Student: Which surface does this minibinder cover on its target, a DUF2849 domain-containing protein?

Tutor: It lies across several strands, their neighboring loops, and a helix with the loop that follows it. All structures and outcomes here are computed, with no measured affinities behind them.

Student: The target sequence is: MPAKSVTANRLSDGTVVYLTPGGGWSEYVREADWREDKEEQQALLERGEADVARSIVLDAYLIDVAIGEDGTPWPTRNREVIRSLGPTTRLDLGKQAELEG

The starting binder, our first reference, is: QPPFTEEAMPEILREVKRIIKTMTKEEAYEKFAELFSKYGLTFEVYEENGEVVYIEFTDKNGKKFSLGFAGSFKGNQ

The two are predicted to dock like this:
Amino acid sequence: MPAKSVTANRLSDGTVVYLTPGGGWSEYVREADWREDKEEQQALLERGEADVARSIVLDAYLIDVAIGEDGTPWPTRNREVIRSLGPTTRLDLGKQAELEG
Amino acid sequence: QPPFTEEAMPEILREVKRIIKTMTKEEAYEKFAELFSKYGLTFEVYEENGEVVYIEFTDKNGKKFSLGFAGSFKGNQ
Repeated sequence: MPAKSVTANRLSDGTVVYLTPGGGWSEYVREADWREDKEEQQALLERGEADVARSIVLDAYLIDVAIGEDGTPWPTRNREVIRSLGPTTRLDLGKQAELEG
Repeated sequence: QPPFTEEAMPEILREVKRIIKTMTKEEAYEKFAELFSKYGLTFEVYEENGEVVYIEFTDKNGKKFSLGFAGSFKGNQ
């Protein structure tokens, strides 16, 4: 079963965020909660959707992730990789600008 | 319409996502121009492989805001 995580946009500033095991949202995909079990994936999505209803985030949805050797999730689809890091034509935008240093 | 404040961000975010999801690129750019000019903002769209990945918008003081997306204009989905 492919692993999945939940992503959304933080409503206060538009920032790309990922649902964490602690129940809050992180700007970093490596901190995302992830599940391989379909029922647990649905439960993750429902947690994200509850925060949509509370106007904390917008557009919560499941994404496919691969789990790296260090146990951290990484998106498998290119559009989600770019969303997590920033556009390849502007390295000064997105999370990739923070990692440049 | 009021000038941009960060309290307008939810409306802007919802409209940008709706526009990307429902319109062709040409229609979307017209609607972006309408939306952002309503708040006195300029904007720039970043596309990769036919997909909108970020929109940067700038207020009159030069403060920048970035919205990350994983979506395509109608006809490129």

In the binder's helix, M9 rests against target S12 and D13. What does M to H at position 9 do?

Tutor: Predicted affinity is lower, and the binder cannot be placed reliably. Methionine's flexible, nonpolar chain may suit this loop better than a polar ring.

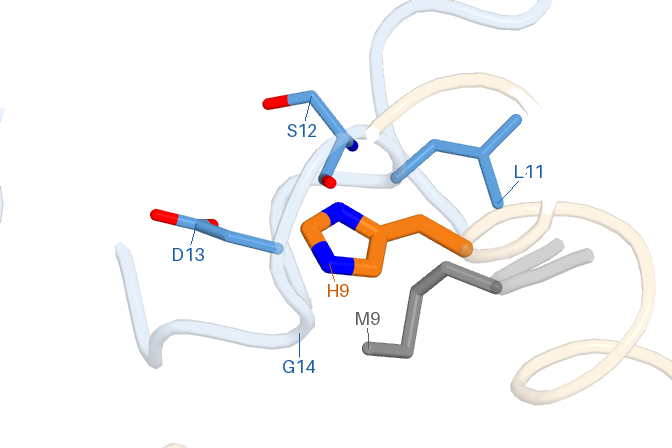
M to H at position 9 near target S12 and D13, with the old side chain gray, the new one orange and target residues blue. Here and below, any dashes link polar atoms that lie close in one sampled model; the description keeps to bonds found in a majority of the models.

Student: What about P to K at position 10 with F to Y at position 65? P10 touches target L11, while F65, in the third strand, has no steady partner.

Tutor: The calculation favors this pair, which becomes the reference. K10 still touches L11, and Y65 meets target D13, although binder E51 loses its salt bridge to target R79. Removing proline may steady the helix, and tyrosine's hydroxyl may suit the polar loop, but their contributions cannot be separated.

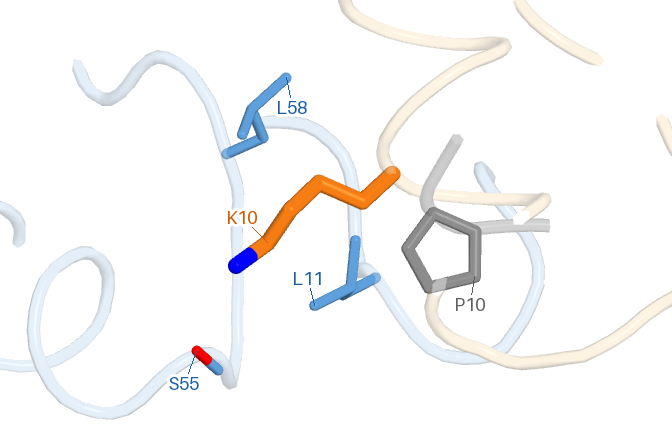
P to K at position 10, with target L11, S55 and L58.

Student: In the second strand, E51 touches target R79 and hydrogen-bonds to its backbone. And E to S at position 51?

Tutor: That variant is disfavored. Serine hardly reaches R79, so glutamate's length, and perhaps its charge, seem useful.

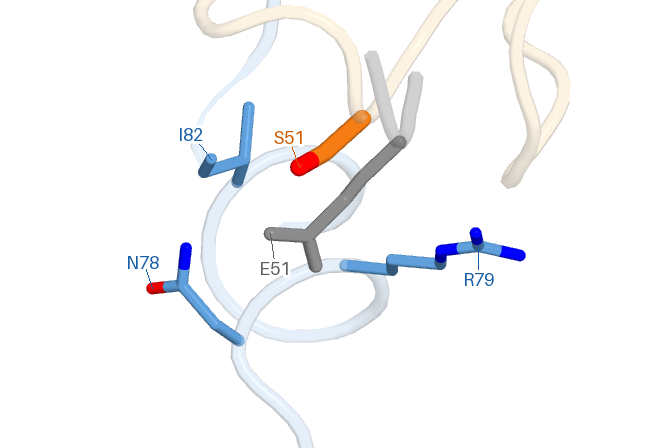
E to S at position 51, with target N78, R79 and I82.

Student: How does E to K at position 6 fare? This helix glutamate contacts target L11.

Tutor: It lowers predicted affinity. No dependable placement emerges, so the contacts cannot explain the cost of reversing this charge.

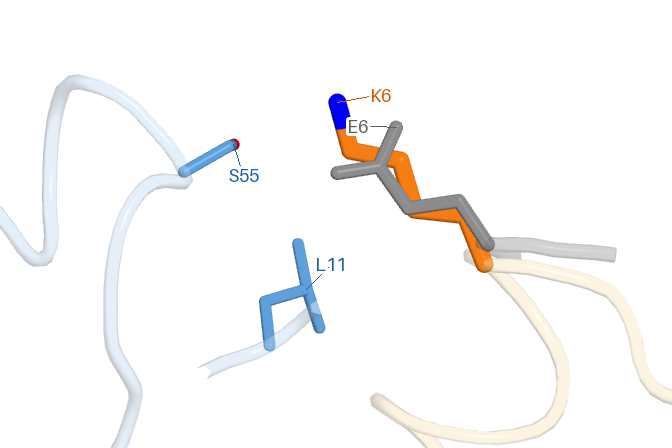
E to K at position 6, with target L11 and S55.

Student: Third-strand S66 only grazes target G14, T15 and G94. What follows from S to H at position 66?

Tutor: Predicted affinity is about the same, and the reference stays. Histidine brushes target G14, T15 and L93, suggesting that neither side chain contributes much.

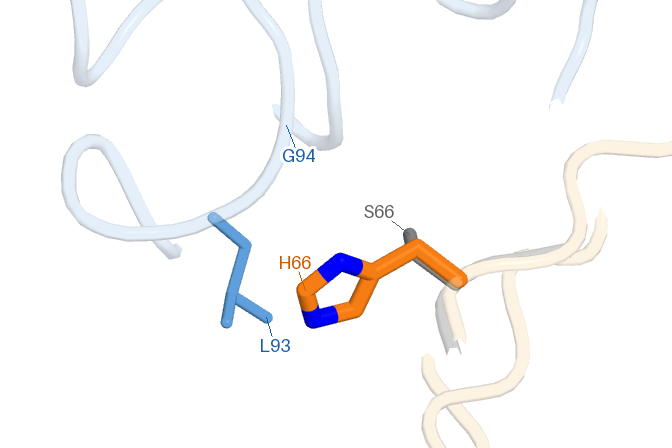
S to H at position 66, with target L93 and G94.

Student: Consider E to K at position 51 with Y to R at position 54. E51 engages target R79, while Y54, on the same strand, touches target P87 and hydrogen-bonds to the backbones of I82, R83 and G86.

Tutor: The pair is strongly disfavored, with no reliable bound arrangement. Added positive charge may repel target R79 and R83, and losing the ring may cost packing. Either change could dominate.

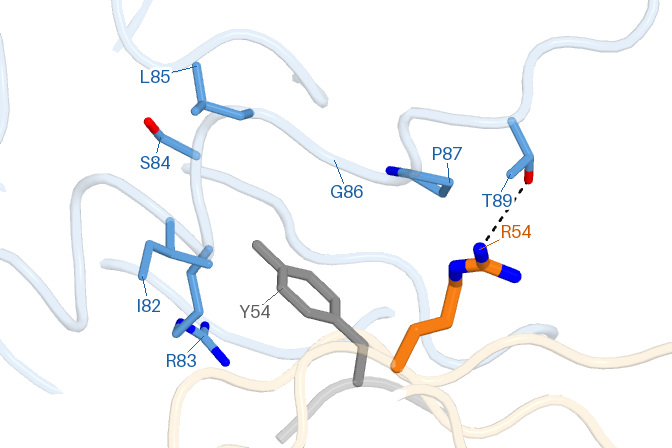
Y to R at position 54, with target I82, R83, G86 and P87.

Student: Nearby, V52 sits against target R79 and I82. What about V to A at position 52?

Tutor: Predicted affinity is higher, making this the reference. Alanine keeps only the I82 contact, but binder E51 regains its salt bridge to R79 and also reaches I82. A smaller neighbor probably lets it settle closer.

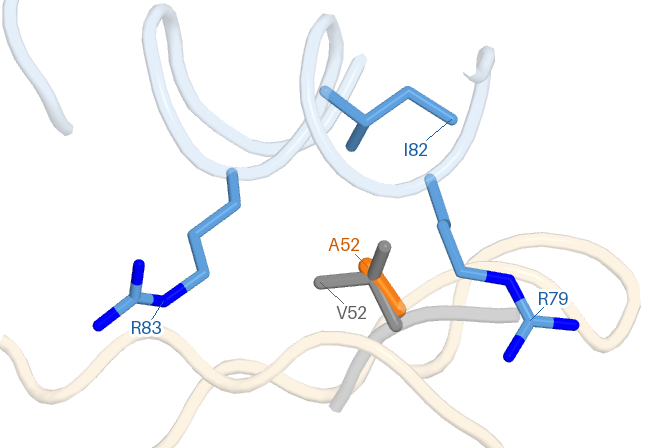
V to A at position 52, with target R79, I82 and R83.

Student: Suppose Y to M at position 54 accompanies L to H at position 67. Y54 has those backbone hydrogen bonds, and third-strand L67 covers target G14.

Tutor: Predicted affinity is far lower, and the binder's placement is uncertain. Methionine lacks tyrosine's hydroxyl, and histidine makes a nonpolar contact polar; either could be responsible.

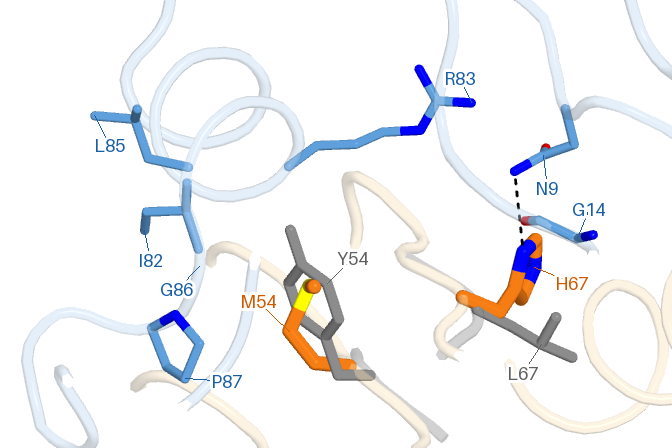
Y to M at position 54 and L to H at position 67, with target G14, I82 and G86.

Student: A52 touches target I82. What happens with A to L at position 52?

Tutor: The calculation strongly disfavors it. Leucine reaches target I82, R83 and P87, but binder Y46 leaves P87 and binder E44 loses a salt bridge to target R90. The extra bulk seems to gain local contacts by displacing others.

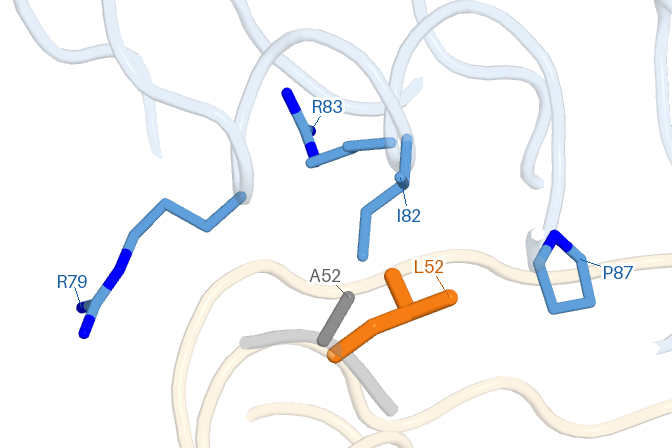
A to L at position 52, with target I82, R83 and P87.

Student: And Y to L at position 65 with G to F at position 68? Y65 touches target D13, and G68's backbone hydrogen-bonds to target R83.

Tutor: Together they give much lower predicted affinity. F68 keeps that bond and presses against target I82 and R83, while L65 has no lasting contact. Lost tyrosine packing, crowding at 68, or both could explain it.

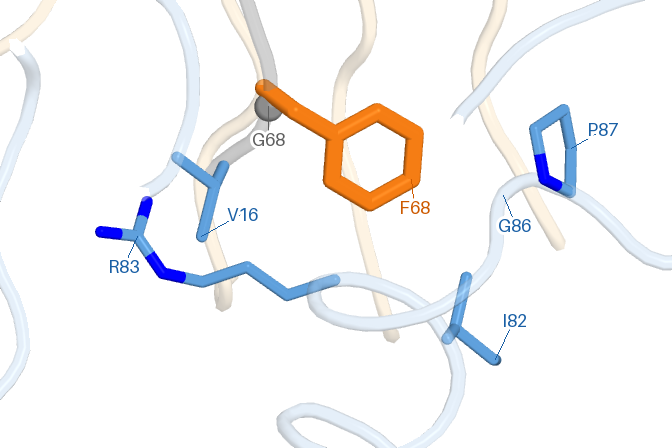
G to F at position 68, with target V16, I82 and R83.

Student: First-strand E48 touches target I82 and P87 and hydrogen-bonds to T88, while A52 touches I82. What about E to V at position 48 with A to D at position 52?

Tutor: This variant is disfavored. Valine preserves the packing but loses the hydrogen bonds, while aspartate adds contact with target R79 and a bond to R83's backbone. Those gains may not repay the loss at T88, though neither change is isolated.

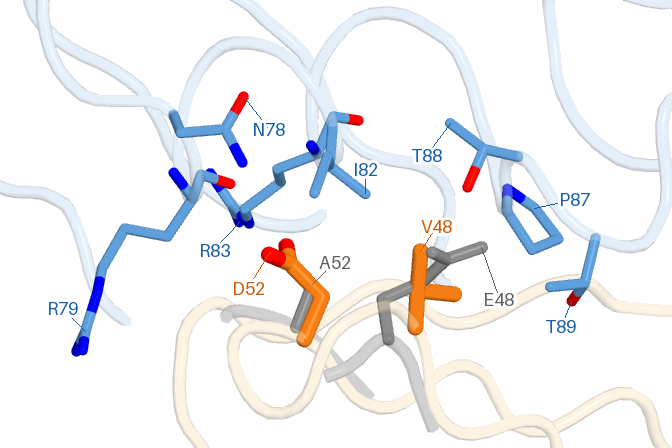
E to V at position 48 and A to D at position 52, with target I82, R83 and T88.

Student: Take E to D at position 51 with G to N at position 68. E51 pairs with target R79, and G68 bonds to target R83.

Tutor: Predicted affinity drops. Both interactions survive, and D51 and N68 add hydrogen bonds to target N78 and I82, respectively. However, binder Y54 loses its bond to I82 and Y46 leaves target P87, suggesting a poorer overall fit.

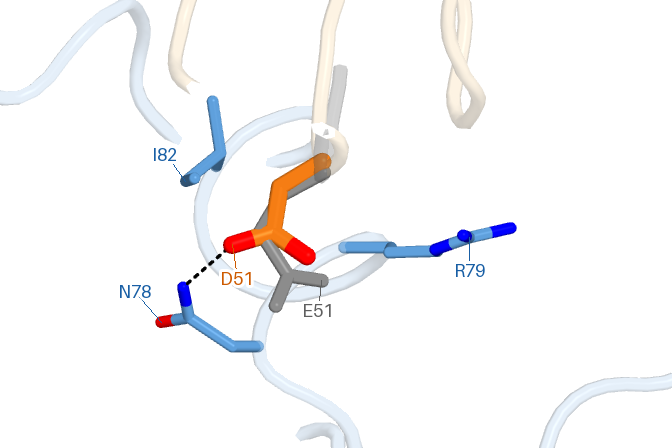
E to D at position 51, with target N78, R79 and I82.

Student: Third-strand F69 only skims target N9 and R83. How does F to Y at position 69 compare?

Tutor: It is disfavored by the calculation. Tyrosine just brushes R83, and binder M9 and L13 lose contact with target G14 and N9, respectively. Why a hydroxyl should cause this is unclear.

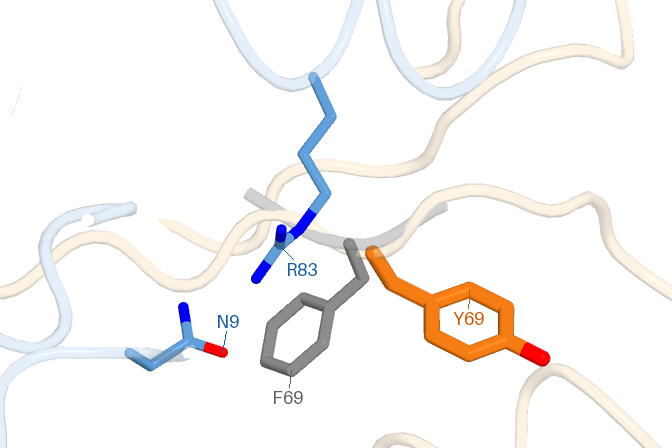
F to Y at position 69, with target N9 and R83.

Student: Y65 lies against target D13. What does Y to K at position 65 give?

Tutor: Lower predicted affinity. Despite their opposite charges, lysine scarcely meets D13, so the ring's packing appears more useful here.

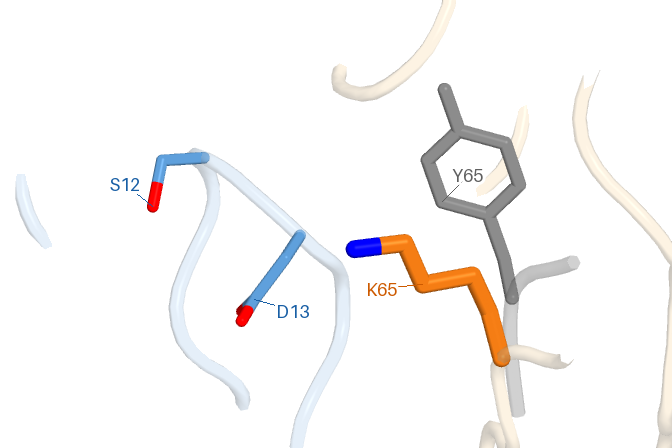
Y to K at position 65, with target S12 and D13.

Student: What about Y to Q at position 65 with A to L at position 70? These third-strand residues touch target D13 and R79, respectively.

Tutor: They are heavily disfavored together, leaving no trustworthy placement. Glutamine removes the ring and leucine may crowd the target helix, but both explanations are tentative.

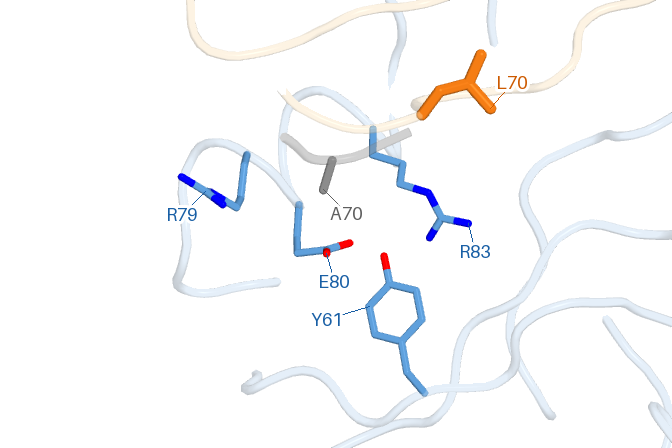
A to L at position 70, laid onto the reference's pose, with target Y61, R79, E80 and R83.

Student: In the binder's helix, L13 contacts target N9, G14 and L58. And L to F at position 13?

Tutor: The calculation favors it, so it becomes the reference. Phenylalanine keeps N9 and L58 and trades G14 for target D59. Binder M9 shifts onto L58, and binder K63 hydrogen-bonds to target S12's backbone. The broader ring may fill this patch better.

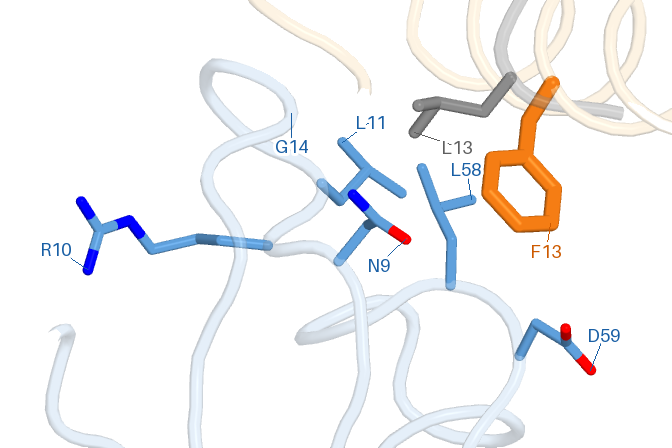
L to F at position 13, with target N9, L58 and D59.

Student: Which design ranks highest overall?

Tutor: That variant, with predicted affinity far above the start and a confidently modelled interface. It carries P to K at position 10, L to F at position 13, V to A at position 52 and F to Y at position 65.

Its sequence is: QPPFTEEAMKEIFREVKRIIKTMTKEEAYEKFAELFSKYGLTFEVYEENGEAVYIEFTDKNGKKYSLGFAGSFKGNQ

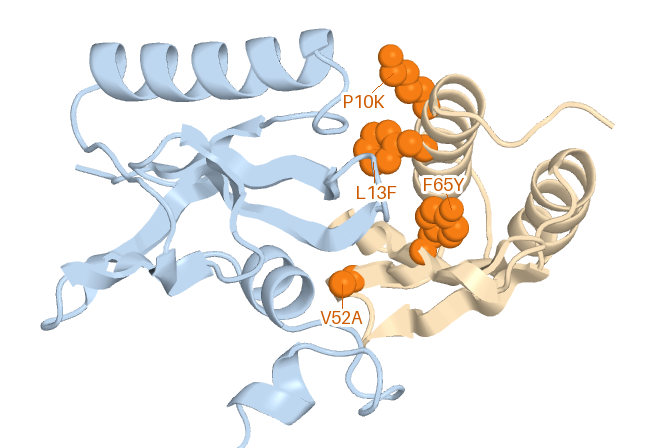
The final complex, with the target pale blue, the binder pale orange and side chains that differ from the start as orange spheres.

Student: So what does this target want from a binder?

Tutor: Along the binder's helix, the predictions favor aromatic F13 and flexible, nonpolar M9 against target L58, with E6 and K10 beside target L11. Binder K17 pairs with target D59, though no variant tests it.

In the strands, they favor glutamate at 51 beside target R79, small alanine at 52 against I82, and tyrosine at 65 against D13. Binder E48 and Y54 hydrogen-bond to the target's helix end and following loop, while L67, G68 and A70 fit closely, though these five are varied only in pairs. Position 66 bonds through its backbone and tolerates histidine.

The predictions disfavor bulk at 52 and possibly at 68 and 70, histidine at 9, serine at 51, tyrosine at 69, lysine at 6 or 65, and positive charges together at 51 and 54. They also caution against gaining local contacts at the expense of the surrounding fit.